The target is the transcription antitermination protein NusB from Calditrichota, or possibly one domain of it: MLSRRLARRMALQILFANEFLREDIHSVAERVAESLNEQITPFTFDLLNKTVDKEDELNDLIRQHLRNWDYKRVAVLDRVLIRMALCEIVYFPDIPVEVTINEALEISKDFSNLKSRRFVNGILDSIYKELKSANRLSKNNHLAIALNHKQKTHSKGSPP

The starting design is a minibinder of 64 residues: MSLAERLKSAEGLAEFLEEEPGVPESEEELEELKKNPDEVRKIFKAVFGMDVDTFIEALERREQ

Folding the sequences together gives this model.
């Protein structure tokens, strides 16, 4: 649990740095991992790759929900944090949305002021509610995940 | 002035951190960071996940 928060924090640092460096994301990731003396986990790689791969779609979702805000006036860090969190919401079916939002807010405490954190929470909640009402979320049921623990463990044991 | 040149001084680095992550939340905090090169560099690493020298080197390589 704490290790996944560290993974998300590293992903945020990597994505944020690359907003300025504009390099291959794996190259930036290697430099950050070396500098922090940390290893990049499979979860971090997944988060980085999908966030970069789906960047245009994720940005479009954010822009649609910036009614009274110019996207360019939103701090780069806040844009990256929201984009990364939305990537989890949309493309990580085994992560509950409530977990993603809580993790984003907890991580933001190290990087953002209170006004920014309130903005991040509001925009993520707004986008989540729209996607949910439109049946555009591909989330595994939390109860079904718990009840299928035996089957999921069996499946993981069979395939690598 | 390029971003790489701005980041080479404690003053430019502190101002950049204020602009993006909003780490110094007041003018007093900003002026204090400008006087503390080691502290501002530590904050940069905490936010960007790499030493500012590594970041500057990457920026300059990109400009070629």
């Amino acid at each position: 649990m704490l290790s996944r928060r560290l993974a998300r924090r590293m992903a945020l640092q990597i994505l944020f740095a690359n907003e300025f460096l504009r390099e291959d994301i794996h190259s930036v990731a290697e430099r950050v991992a070396e500098s922090l003396n940390e290893q990049i986990t499979p979860f971090t790689f997944d988060l980085l790759n999908k966030t970069v791969d789906k960047e245009d779609e994720l940005n479009d979702l954010i822009r649609q929900h910036l009614r009274n805000w110019d996207y360019k006036r939103v701090a780069v860090l806040d844009r990256v944090l929201i984009r990364m969190a939305l990537c989890e919401i949309v493309y990580f079916p085994d992560i509950p949305v409530e977990v993603t939002i809580n993790e984003a807010l907890e991580i933001s405490k190290d990087f953002s002021n209170l006004k920014s954190r309130r903005f991040v929470n509001g925009i993520l909640d707004s986008i989540y509610k729209e996607l949910k009402s439109a049946n555009r979320l591909s989330k595994n049921n939390h109860l079904a995940i718990a009840l299928n623990h035996k089957q999921k463990t069996h499946s993981k044991g069979s395939p690598p | 002035m390029s971003l790489a040149e701005r980041l080479k001084s404690a003053e430019g680095l502190a101002e950049f951190l204020e602009e993006e992550p909003g780490v110094p939340e007041s003018e007093e905090e900003l002026e204090e960071l400008k006087k503390n090169p080691d502290e501002v560099r530590k904050i940069f690493k905490a936010v960007f996940g790499m030493d500012v020298d590594t970041f500057i080197e990457a920026l300059e390589r990109r400009e070629q």

The site centers on a helical hydrophobic patch formed by target F16, A17, F20 and L21. Around it lie the target's polar Q13 and S35, charged R22, E23 and R31, nonpolar V76 and L77, and the stretch from F111 to L114. The binder meets this surface with L3 in helix 1, F16 and E20 in helix 2, V47 and F48 in helix 4, M50 in the following loop, and F55, A58, L59, R61 and R62 in helix 5. All structures and effects on binding described here are computed, and none has been measured experimentally. Each mutant is compared with the parent sequence, the best design up to that point.

The first mutant, E to W at position 20 with K to V at position 45, is disfavored by the calculation. Tryptophan lies against target F20 and V76 as glutamate does, and position 45 stays at the fringe of the interface. The contacts do not explain the decline.

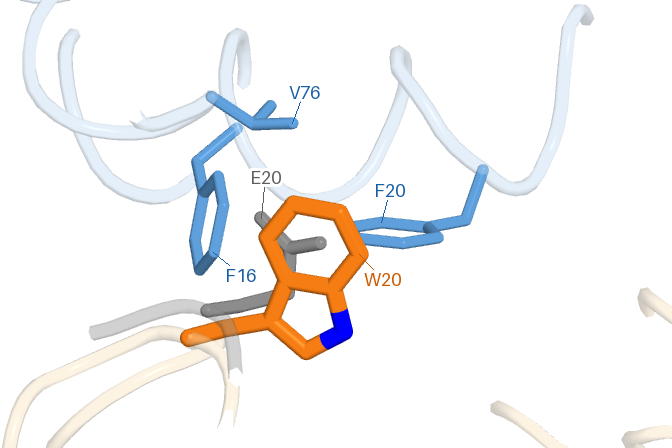
E to W at position 20 beside target F16, F20 and V76, with the old side chain gray, the new one orange and target residues blue. These views use one predicted model apiece and draw its polar contacts as dashes; the description keeps to bonds found in a majority of the models.

For F to W at position 48 with G to L at position 49, the predicted effect is strongly negative. The loop leucine reaches target Q13, V32 and L36, but position 48 loses target A17, and binder V47 separates from target F16 and F111. The added bulk may unseat the end of helix 4.

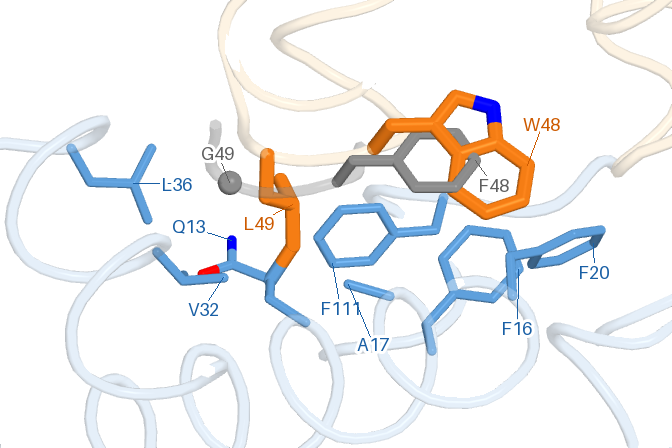
F to W at position 48 and G to L at position 49, with target Q13, F16, A17, F20, V32, L36 and F111.

Swapping L to M at both positions 3 and 59 is disfavored. Binder M59 adds target F20 to its contact with target L21, whereas M3 in helix 1 now only grazes that ring. Flexible methionines may fit the patch less snugly than leucines.

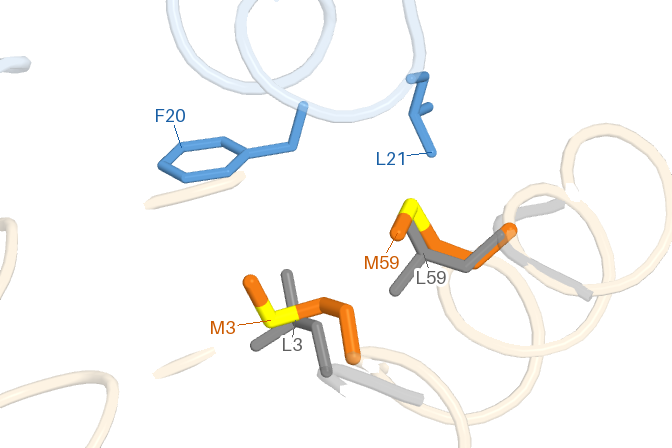
L to M at positions 3 and 59, with target F20 and L21.

F to I at position 16 with E to K at position 25 is heavily disfavored by the calculation. Isoleucine gives up the aromatic contact with target F20, and the loop lysine loses a faint contact with target N113. The missing ring is a plausible cause, although the charge reversal may contribute.

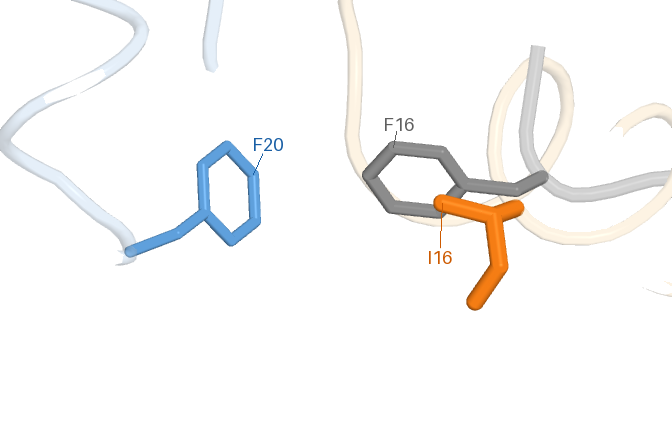
F to I at binder position 16, with target F20.

Combining V to N at position 47 with M to F at position 50 has a large negative predicted effect. Binder F50 extends beyond target L21 to A17, V28, R31 and V32, while binder N47 keeps target F111 but loses F16. Touching more of the target does not guarantee a better fit.

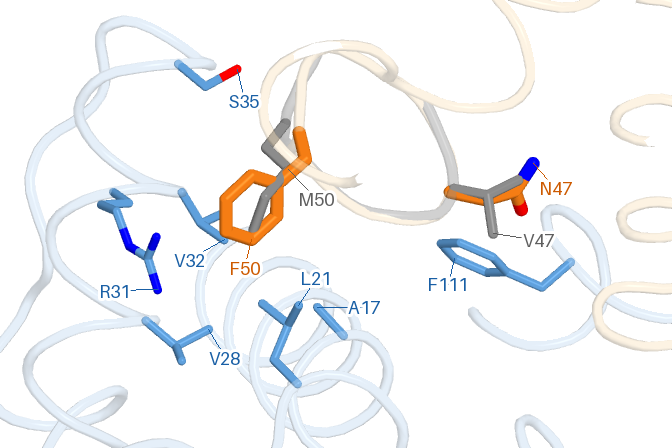
V to N at position 47 and M to F at position 50, with target A17, L21, V28, R31, V32, S35 and F111.

G to Y at position 49 with F to I at position 55 is strongly disfavored. The mutant cannot be placed reliably on the target, so its contacts are unknown. In the parent sequence, binder F55 spans target A17, F20 and L21, a surface that isoleucine is probably too short to cover, and tyrosine may crowd the loop.

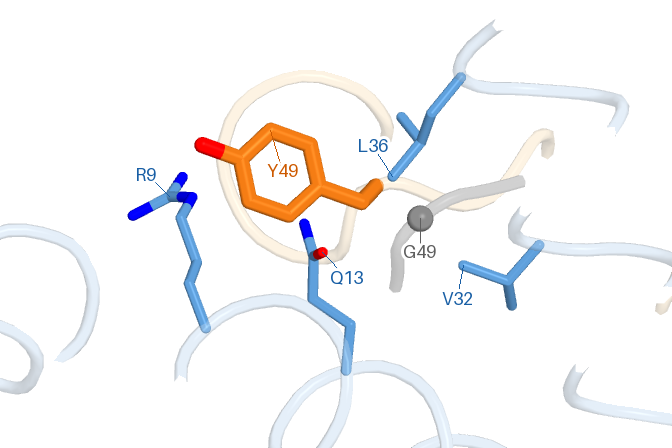
G to Y at position 49, laid onto the parent's pose, with target R9, Q13, V32 and L36.

With T to E at position 54 and F to N at position 55, the predicted effect is sharply negative. No dependable binding arrangement emerges. Position 54 starts near target R31, which might suit an acid, but a small polar amide seems a poor substitute for the ring covering the hydrophobic patch.

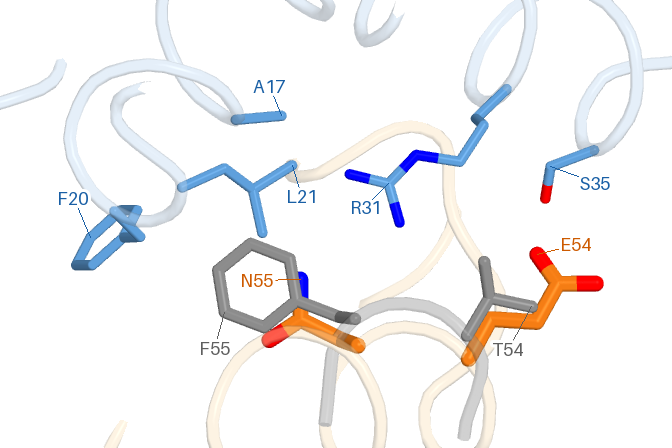
T to E at position 54 and F to N at position 55, with target A17, F20, L21, R31 and S35.

L to Y at position 59 with R to Q at position 62 is essentially neutral in the calculation, and the parent sequence is retained. Tyrosine touches target F20 as well as L21, while position 62 shifts from target R22 to L21. This end of helix 5 appears to have room for a ring.

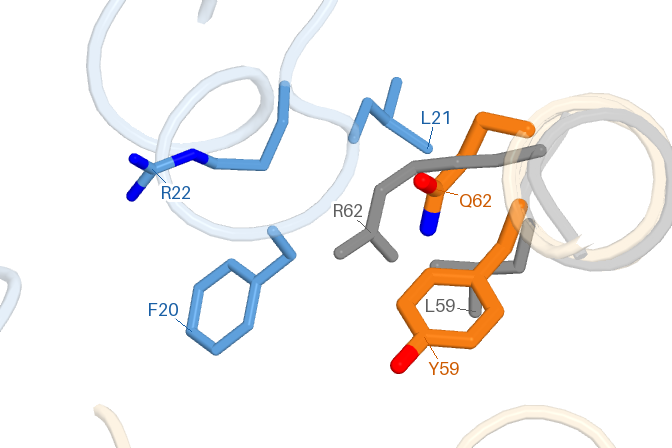
L to Y at position 59 and R to Q at position 62, with target F20, L21 and R22.

The mutant pairing M to N at position 50 with R to H at position 62 is strongly disfavored. The original residues rest on target L21 and R22 respectively, but the mutant's placement is uncertain. Since the previous mutant tolerates losing the arginine, the polar swap at position 50 is the likelier cause.

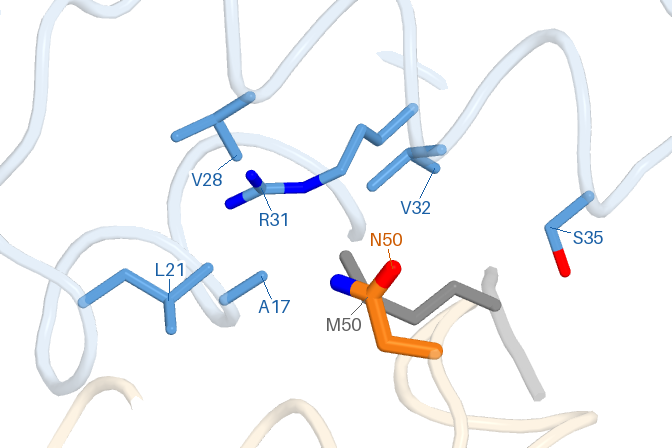
M to N at position 50, with target A17, L21, V28, R31, V32 and S35.

V to H at position 47 with F to L at position 48 is favored by the calculation, and both swaps enter the parent sequence. Histidine leaves target F16 but stays against F111 and forms a hydrogen bond to its backbone, which a valine side chain cannot do. Leucine keeps target F16 and A17 while releasing F20, and binder E20 gains contact with target F16. The new bond and the smaller neighbor may both help seat helix 4.

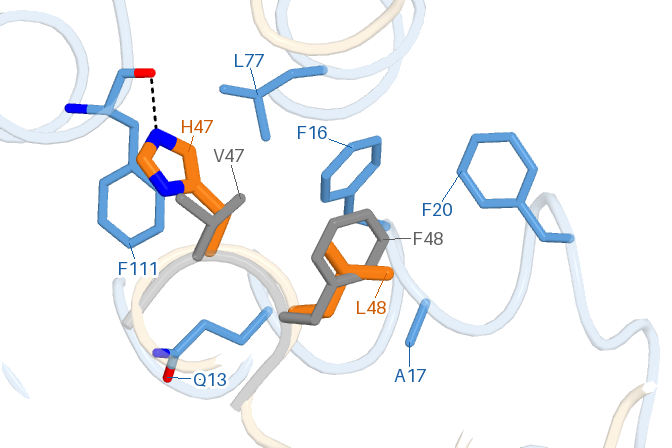
V to H at position 47 and F to L at position 48, with target Q13, F16, A17, F20, L77 and F111.

For H to F at position 47 with G to W at position 49, the predicted effect is strongly negative. Phenylalanine touches target L77 and F111 but cannot reproduce the histidine's hydrogen bond. Tryptophan meets target Q13 and L36 and preserves the loop's backbone bond to target S35, yet binder K45 loses its own bond to that serine. Extra packing apparently fails to repay the lost polar contacts.

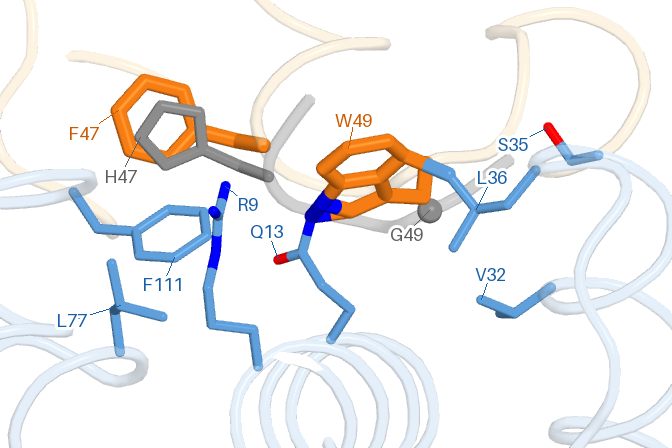
H to F at position 47 and G to W at position 49, with target R9, Q13, V32, S35, L36, L77 and F111.

E to G at position 20 with L to R at position 48 is heavily disfavored, and no trustworthy complex is obtained. Glycine removes a side chain that lies against target F16, F20 and V76, and may loosen helix 2. Arginine introduces a charge where leucine meets the target's nonpolar F16 and A17. Either could be damaging.

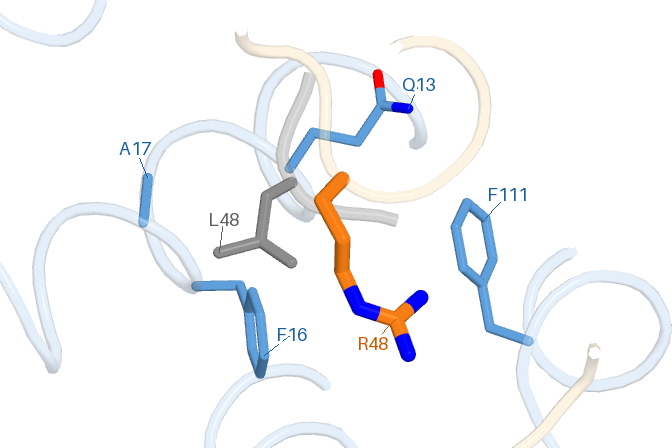
L to R at position 48, with target Q13, F16, A17 and F111.

Swapping E to V at position 20 and F to I at position 55 has a large negative predicted effect. Valine abandons target F16, F20 and V76 and merely brushes D110 and F111, while isoleucine retains only target F20. Binder H47 also loses its hydrogen bond. New contacts between binder P21 and target S112 and N113 suggest that the whole binder has shifted.

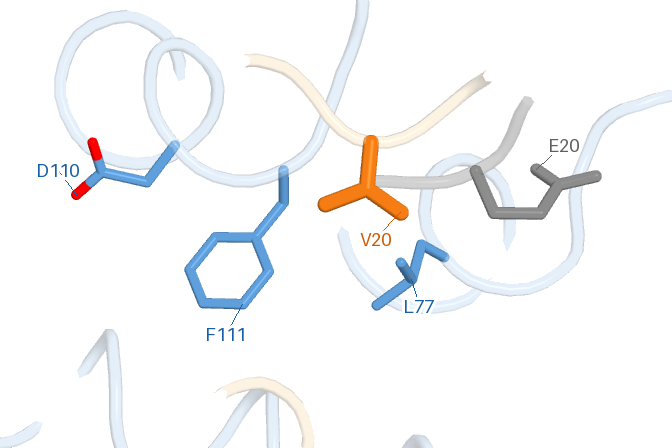
E to V at position 20, with the parent binder laid onto the new pose, beside target L77, D110 and F111.

R to A at position 6 with H to V at position 47 is disfavored by the calculation. Position 6, in helix 1, makes no lasting target contact in either form. Valine regains target F16 but forfeits both the packing and the hydrogen bond at F111. This supports a role for the histidine, although an effect of alanine on the binder's fold cannot be excluded.

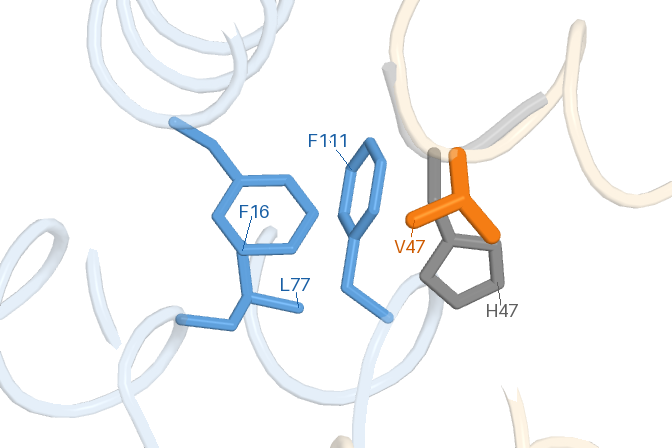
H to V at position 47, with target F16, L77 and F111.

For R to Q at position 61 with R to E at position 62, the predicted effect is negative. Glutamine removes a positive charge close to target R31, but glutamate puts a negative one near target E23, where arginine only skims the surface. One repulsion seems to replace another.

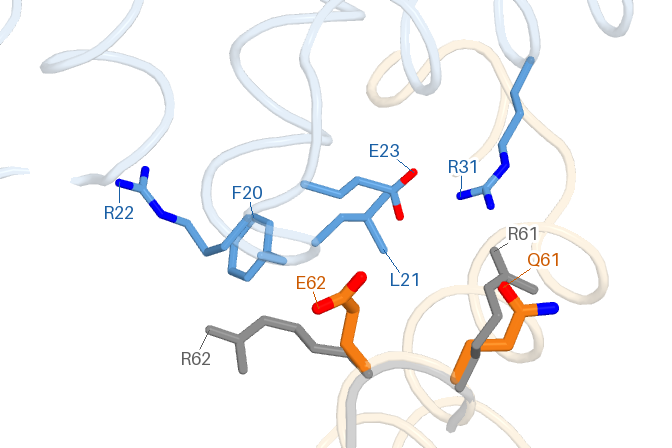
R to Q at position 61 and R to E at position 62, with target F20, L21, R22, E23 and R31.

H to L at position 47 with G to W at position 49 is strongly disfavored. The calculation does not settle on a binding mode. Leucine's side chain cannot bond to the backbone of target F111, and tryptophan may obstruct the loop's close approach to target S35.

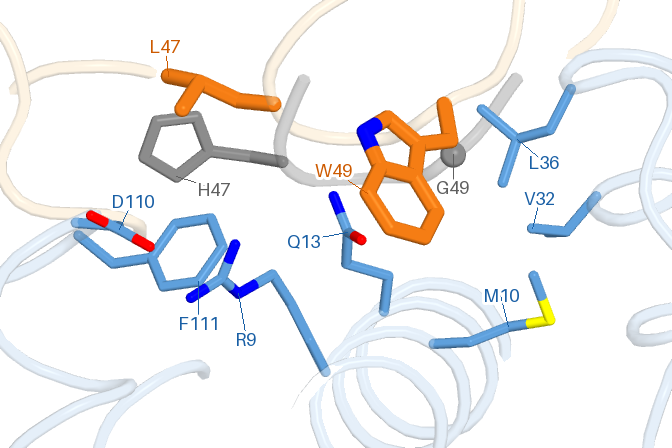
H to L at position 47 and G to W at position 49, with target R9, M10, Q13, V32, L36, D110 and F111.

E to H at position 25 with L to H at position 59 has a negative predicted effect. Position 25 loses its contact with target N113. Position 59 still touches target L21, but now offers that hydrophobic residue a more polar partner. Both changes could contribute.

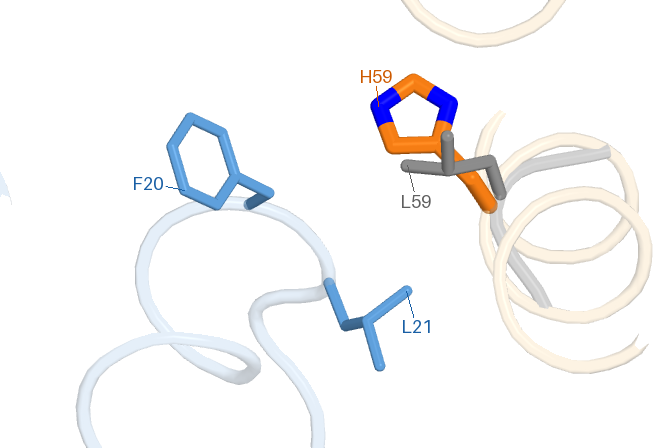
L to H at position 59, with target F20 and L21.

P to A at position 21 with A to G at position 58 is strongly favored by the calculation, and both swaps are kept. Where proline only grazes the target, alanine in helix 2 nestles against target F16 and L77 and bonds through its backbone to S112. Binder E20 gains a hydrogen bond between its backbone and that of target L77, the backbone of binder G22 bonds to target N113, and binder V23 meets target S112. Glycine at position 58 largely relinquishes target L21. Removing the rigid proline plausibly lets the helix end and loop settle closer, although neither swap is tested alone.

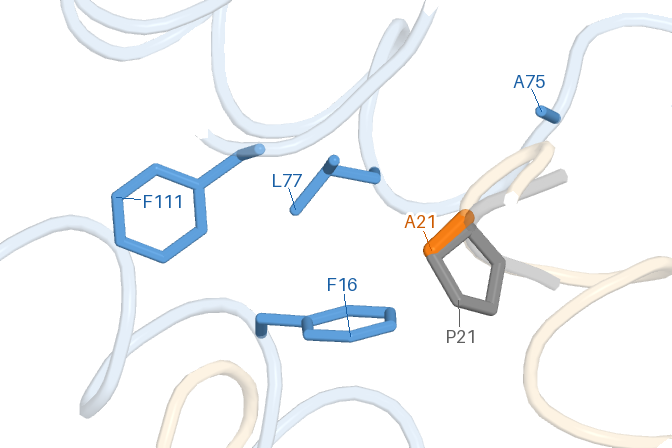
P to A at position 21, with target F16, A75, L77 and F111.

This mutant is the best design overall, differing from the start at binder A21, H47, L48 and G58. The calculation favors it greatly over the starting design and models its interface with confidence. Its sequence is: MSLAERLKSAEGLAEFLEEEAGVPESEEELEELKKNPDEVRKIFKAHLGMDVDTFIEGLERREQ

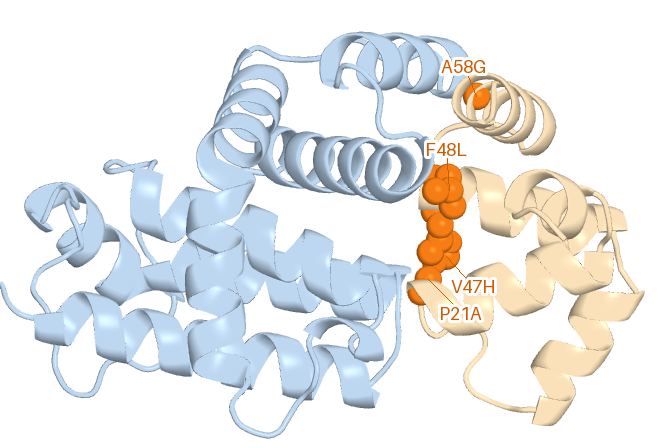
The final complex, with the target pale blue, the binder pale orange and side chains that differ from the start as orange spheres.

Against this target, the predictions favor a well-fitted hydrophobic center. On the binder, that means phenylalanine at positions 16 and 55 and leucine at position 3 around target F20, leucine at position 48 against target F16 and A17, and methionine at position 50 against target L21. Position 59 suits leucine and appears to tolerate tyrosine. At the rim, they favor hydrogen bonds involving backbone atoms: histidine at position 47 reaching target F111, glycine at position 49 beside target S35, and glutamate and alanine at positions 20 and 21 leading a segment that binds target V76, L77, S112 and N113.

The predictions argue against bulky residues at position 49, loss of the rings at positions 16 and 55, charged or strongly polar residues at positions 48 and 50, replacement of the glutamates at positions 20 and 25, and an acid near target E23. Because every mutant carries two swaps, each of these preferences remains an inference from paired changes.